Minibinder substitutions against a Corynebacterium WYL domain-containing protein

Target, a WYL domain-containing protein from Corynebacterium: MYQAISGHREINFIHHGAGGTLRRSVEPARLVSINHRWYVHGWDRDRRDWRTFRMDRISDMVVTENRFVPAPLPTGDLVEAIQASFAGDEDSVASNPDTRLVVLELDADPATAASSLHRIDGALEPTSDGTRTRYTALVDSHEWLLTVLVLSDLDFTVLDPPEFRETVARTAQRFGRAL

Starting binder: SNIYFFFTVSLLSEAEIRRLQRLRREVEREFRSGRSEEAFLRANDEAVDFAEERGASFTTIIQAN

Co-folded model of the target and the binder:
């Protein structure tokens, strides 16, 4: 599976879904691990849509000799892959206990951002001009993330979600009243 | 290919966060070596076990360039 993703090779497999067993042709883009389960996220050529498949429900997988041209992966594609993995098959809810996806733009280059965010992990990707960083985090507490940001002394903009933006706004108002 | 890690930390002590970060670095090392898929999967399962035992989660994403 990993070699098909890195090589941009179409895969073919039998999928054992709730609605029955069907053979699929997929352009794989991502492998995702959640709670000891692996998922493949890719373009389903038969359905002409993005889909996520549990690896333990596929059999007879073949990496074909067909290569595909992957679309560029904007920041939204990483977020989509995470969200699609949470929406997987039965019992996938147990793999996603109270987690929240947050996307920020940090006013620091990726190296500076990485050294300042050592308390929490996530994806750091340079912006187009390379002087700022897009940070994607999966957190179980917006308040904890805000604490980390305060300690890091990083300036940031909330790109997503609105709920975290609201948390930041309330906190700013509270701190403003302390003056 | 790129590899990304996400884990939840609000229920973890600082010592537990440092341990999970060490486990994550082992997963990344096995991924980058390319030597053994089995070793990579074992390293990933160890990080997942550590997190789940403490009410946290550990997520790994492998993405094409």
């Amino acid at each position: 599976m990993y070699q098909a993703i890195s090589g941009h090779r179409e895969i073919n497999f039998i999928h054992h879904g709730a609605g029955g067993t069907l053979r699929r042709s997929v352009e794989p883009a991502r492998l995702v691990s959640i709670n000891h389960r692996w998922y493949v996220h890719g373009w389903d050529r038969d359905r002409r849509d993005w889909r996520t498949f549990r690896m333990d429900r596929i059999s007879d997988m073949v990496v074909t000799e067909n290569r595909f041209v992957p679309a560029p992966l904007p920041t939204g594609d990483l977020v989509e892959a995470i969200q699609a993995s949470f929406a997987g098959d039965e019992d996938s809810v147990a793999s996603n206990p109270d987690t929240r996806l947050v996307v920020l733009e940090l006013d620091a280059d990726p190296a500076t951002a990485a050294s300042s965010l050592h308390r929490i992990d996530g994806a750091l990707e340079p912006t187009s001009d390379g002087t700022r960083t897009r940070y994607t985090a999966l957190v179980d507490s917006h308040e904890w993330l805000l604490t980390v940001l305060v300690l890091s002394d990083l300036d940031f903009t909330v790109l997503d979600p609105p709920e975290f933006r609201e948390t930041v706004a309330r906190t700013a108002q509270r701190f403003g009243r302390a003056l | 290919s790129n590899i990304y890690f996400f884990f939840t930390v609000s229920l973890l002590s600082e010592a537990e966060i440092r341990r999970l970060q060490r486990l994550r670095r082992e997963v990344e090392r096995e991924f980058r070596s390319g030597r053994s898929e089995e070793a990579f999967l074992r390293a990933n399962d160890e990080a997942v076990d550590f997190a789940e035992e403490r009410g946290a989660s550990f997520t790994t994403i492998i993405q094409a360039n």

All target-binder structures were modelled, and the binding outcomes are predictions drawn from them, not measurements.

Mutant 1. I61->T changed a residue in the binder's second strand that lay against target R30, V32, L78 and I82. The mutant was predicted to bind much more weakly than the starting design, which remained the current lead. Threonine kept R30 and V32 but lost L78 and I82, and the binder shifted. A smaller, polar side chain probably covered this hydrophobic patch poorly.

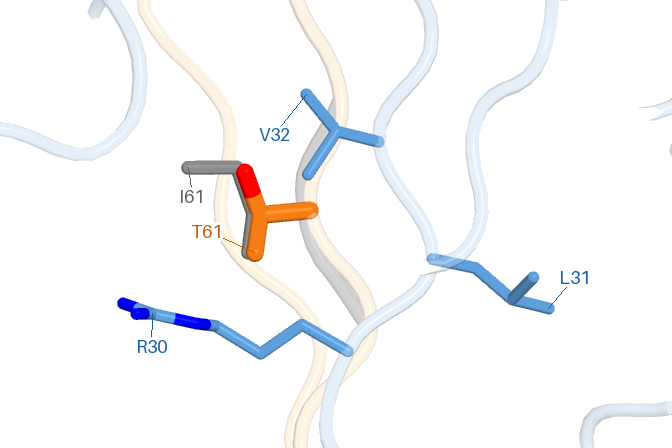
I61->T near target R30, L31 and V32, with the old binder overlaid on the new pose (old side chain gray, new orange, target residues blue). Here and below, any dashes link polar atoms that lie close in one sampled model; the description keeps to bonds found in a majority of the models.

Mutant 2. In F6->L + V9->I + F58->Y, first-strand F6 had touched target I82, G122, A123 and T136 to L138, loop residue V9 had met target W144, and F58 had grazed target S33 to N35. The set was expected to reduce affinity and was dropped. L6 kept only L138, I9 left W144, and Y58 stayed peripheral. Lost nonpolar contact was a likely cause, though no substitution was tested alone.

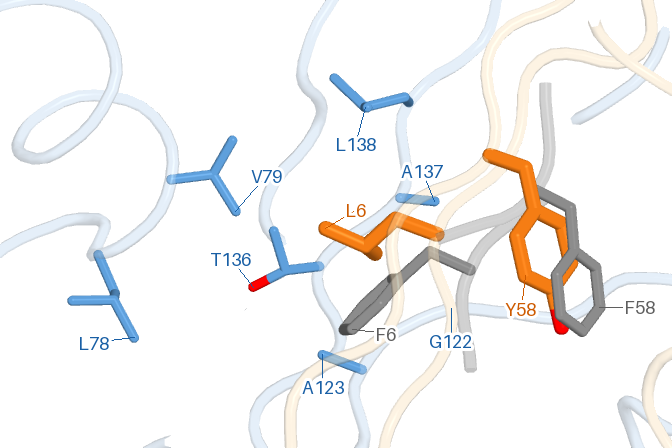
F6->L and F58->Y, with target residues including A123, T136 and L138.

Mutant 3. I17->H + N44->H + T59->W altered both helices and the second strand. Binder N44 had hydrogen-bonded to target S33, while I17 only brushed target R119, and T59 target V32 to I34 and L138. Predicted to bind more tightly, this mutant became the current lead. H17 bonded to the target H118 backbone and lay against R119 and I120, H44 kept S33 and added target W38, and W59 reached target I34, V79, Q83 and L138. The rings may together have filled loosely occupied space.

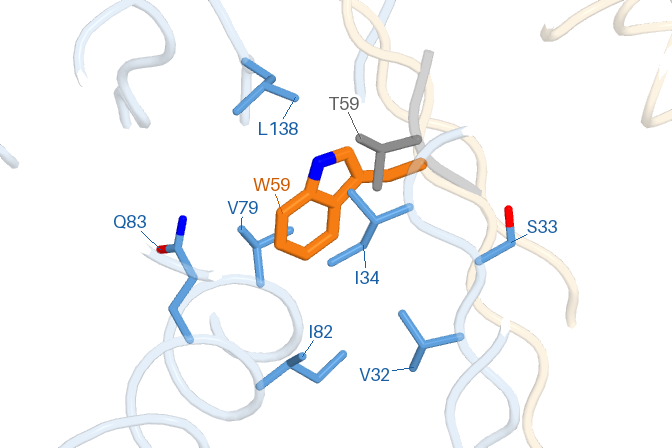
T59->W, with target residues including I34, V79, Q83 and L138.

Mutant 4. S10->V + R24->N + E52->L replaced polar binder residues. S10 had hydrogen-bonded to target D140 and touched W144, R24 had formed a salt bridge with target D121, and E52 had bonded to target H36 and touched N35. The mutant came out far behind the current lead in the prediction. It could not be placed reliably on the target, so blaming the loss of those polar interactions remained conjecture.

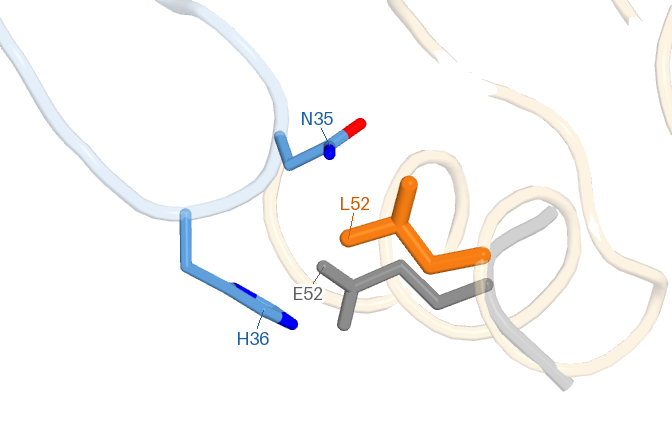
E52->L overlaid on the earlier design's pose, beside target N35 and H36.

Mutant 5. R24->P changed only the first-helix arginine that paired with target D121. It was predicted to be harmful and was not kept. Proline made no lasting target contact, and binder S10 lost its bond to target D140, although backbone bonds formed elsewhere. Losing the charge may have mattered, as may proline's tendency to disrupt helices.

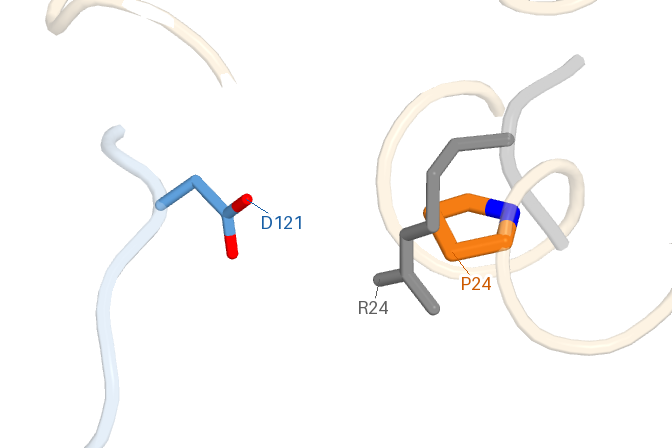
R24->P beside target D121.

Mutant 6. S57->G removed a binder loop side chain that hydrogen-bonded to target T99. The substitution was predicted to be harmless, with no clear gain, and the current lead stood. Glycine merely skimmed target N35, suggesting that the serine's bond contributed little.

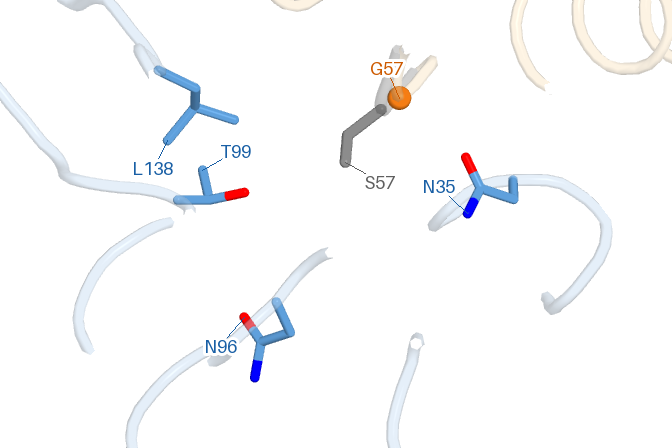
S57->G with target N35, N96, T99 and L138.

Mutant 7. Before F6->I + V48->S + A56->V, binder F6 rested on target V79, A123, T136 and L138, V48 met target N35 and H36, and A56 grazed N35. The mutant was predicted to bind more weakly than the current lead. I6 reached only target A137 and L138, S48 kept only H36, and V56 found no stable partner. Reduced coverage at positions 6 and 48 was a plausible cause.

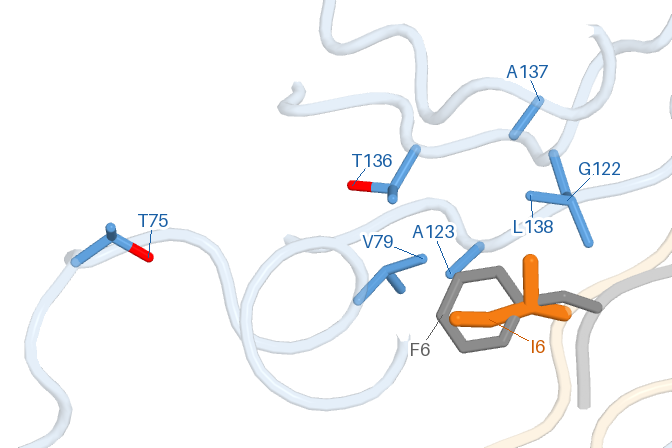
F6->I, with target residues including V79, A123, T136 and L138.

Mutant 8. Y4->H replaced a first-strand tyrosine lying against target T75 and L78. The mutant came out about level in the prediction, and the current lead kept Y4. Histidine hardly reached L78, so this packing appeared dispensable.

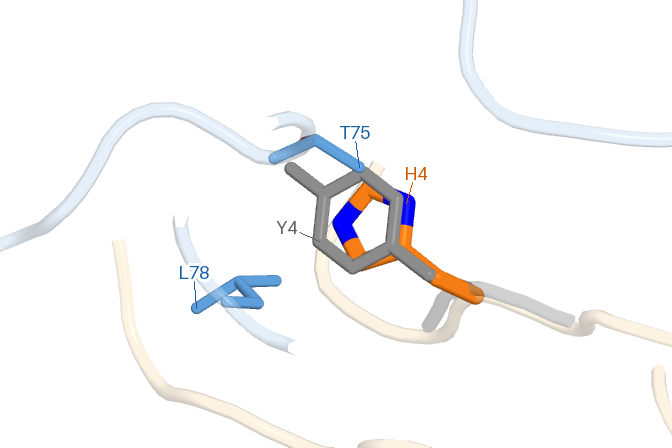
Y4->H beside target T75 and L78.

Mutant 9. F6->W + F7->Y + T60->S involved both binder strands. F6 had occupied the patch around target A123 and L138, F7 had touched target D121, and T60 had paired with target S33 backbone to backbone. The combination was expected to reduce affinity sharply and was discarded. The binder shifted, W6 met only target A137 and L138, and Y7 lost steady contact, while S60 kept the backbone bond. The larger rings may have fitted poorly, but their effects could not be separated from the serine's.

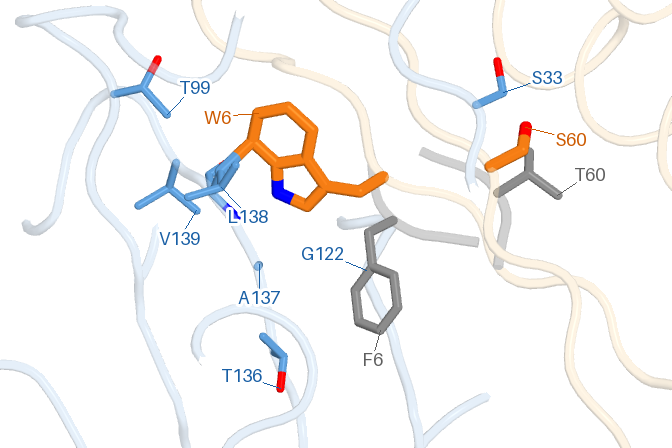
F6->W and T60->S, with target residues including S33, A137 and L138.

Mutant 10. In V9->M + H17->Y + I61->S, binder V9 had touched target I120, H17 had engaged target H118 to I120, and I61 had covered target R30, L78 and I82. The prediction put this mutant far behind the current lead. M9 added target W144 and Y17 bonded to the target backbone at R119 and I120, but S61 made only glancing contacts. As in mutant 1, a small polar residue at 61 was a likely liability.

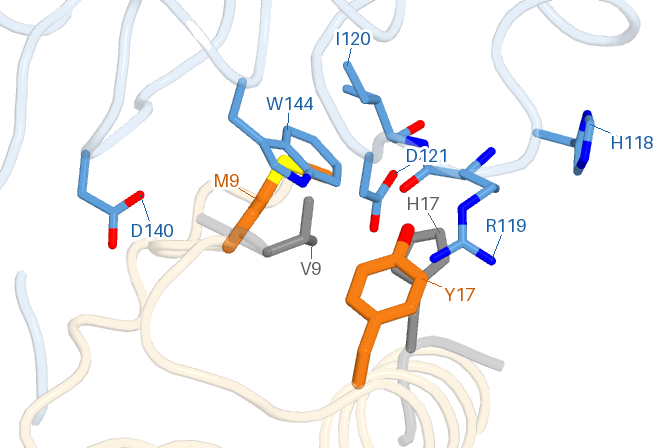
H17->Y and V9->M, with target residues including R119, I120 and W144.

Mutant 11. L11->R changed a binder loop leucine that scarcely reached target D140. It was expected to enhance affinity and joined the substitutions of mutant 3 in the current lead. Arginine formed a salt bridge with D140, its long, positive side chain probably suiting that acidic site better than leucine did.

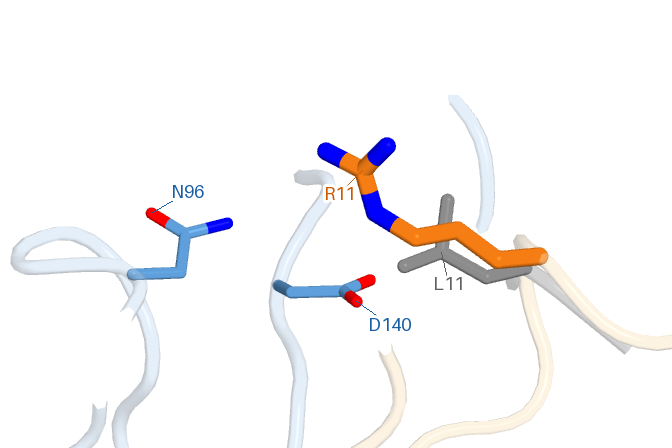
L11->R with target N96 and D140.

Mutant 12. F40->L + V48->Y + W59->I altered binder F40, which lay on target W38, V48, which met target N35 and H36, and W59, which touched target I34, L101 and L138. The mutant was predicted to bind much more weakly than the current lead. L40 touched target Y2 instead of W38, Y48 kept the same partners, and I59 lost L101. Removing the aromatic rings at 40 and 59 probably loosened the packing.

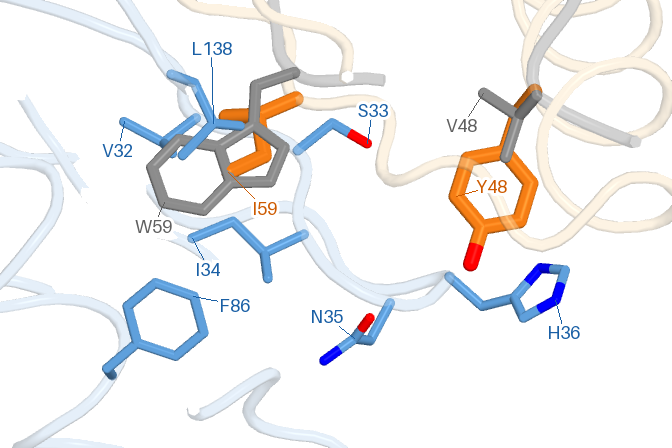
W59->I and V48->Y, with target residues including I34, N35, H36 and L138.

Mutant 13. Before L12->I + S13->R + F40->M, the binder's L12 backbone bonded to target R119, S13 brushed the same arginine, and F40 rested on target W38. The set was predicted to be very harmful and was dropped. None of the new residues held a target contact. Loss of the F40 ring echoed mutant 12, but the altered loop, with a new positive charge near R119, could also have been responsible.

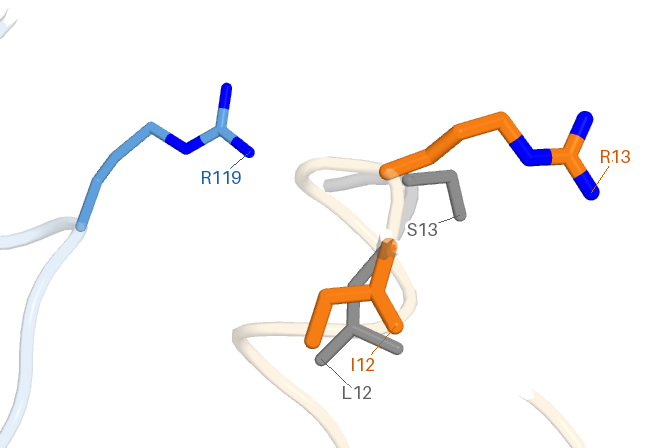
L12->I and S13->R beside target R119.

Mutant 14. In Q21->R + F58->Y + W59->I, binder Q21 had hydrogen-bonded to target D121, the F58 backbone had bonded to target N35, and W59 had touched target I34, L101 and L138. The mutant came out behind the current lead in the prediction. R21 only grazed D121 despite their opposite charges, Y58 preserved the backbone bonding, and I59 traded L101 for target F86. The lost glutamine bond or the smaller residue at 59 may have accounted for this.

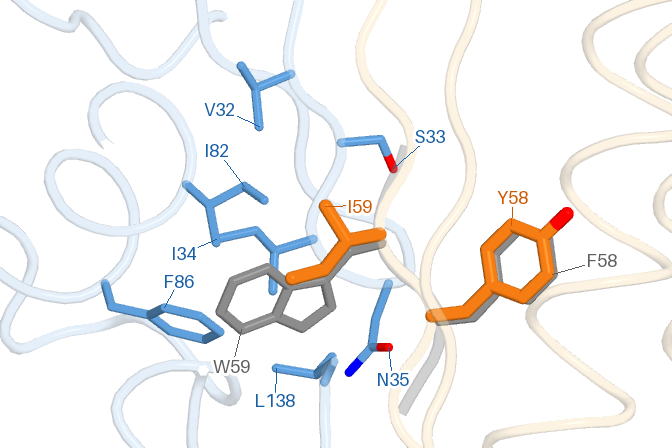
W59->I and F58->Y, with target residues including I34, N35, F86 and L138.

Mutant 15. T60->W replaced a second-strand threonine that bonded to target S33 through both backbone and side chain. It was expected to reduce affinity greatly and was not kept. Tryptophan retained the backbone pairing and reached target W38, but lost the other bonding to S33. Together with mutant 9, this suggested that a compact, branched, strand-favoring residue suited the position.

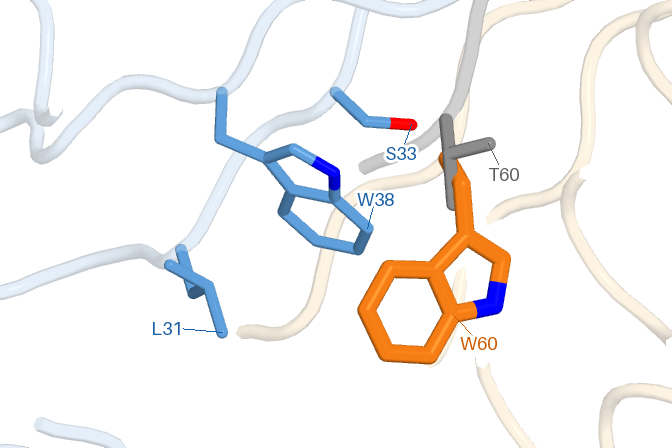
T60->W with target L31, S33 and W38.

The best design overall was mutant 11, which carried L11->R + I17->H + N44->H + T59->W. It was predicted to bind much more tightly than the starting design, with a confidently modelled interface.

Final binder: SNIYFFFTVSRLSEAEHRRLQRLRREVEREFRSGRSEEAFLRAHDEAVDFAEERGASFWTIIQAN

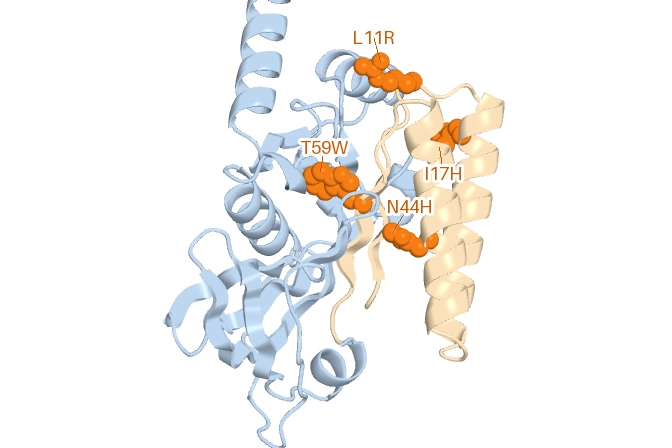
The whole final complex, with the target pale blue, the binder pale orange and side chains that differ from the start as orange spheres.

The predictions favored a binder whose second strand paired with the target backbone at L31, S33 and N35. On that strand they preferred a large aromatic at 59 against target I34, L101 and L138, threonine at 60 beside target S33, and hydrophobic isoleucine at 61 against target V32 and L78. Phenylalanine appeared to suit binder position 6, on target A123 and L138, and position 40, on target W38, although both were changed only in combinations.

Among polar contacts, the models favored a positive side chain at binder position 11 facing target D140. Binder H17 bonded to target R119 and D121 in the final complex, and H44 to target S33, but both shared their predicted gain with W59. Binder positions 4 and 57 tolerated the substitutions tried. The predictions argued against small polar residues at 61, tryptophan at 60 and proline at 24 and, less directly, against replacing binder F6, F40 or W59.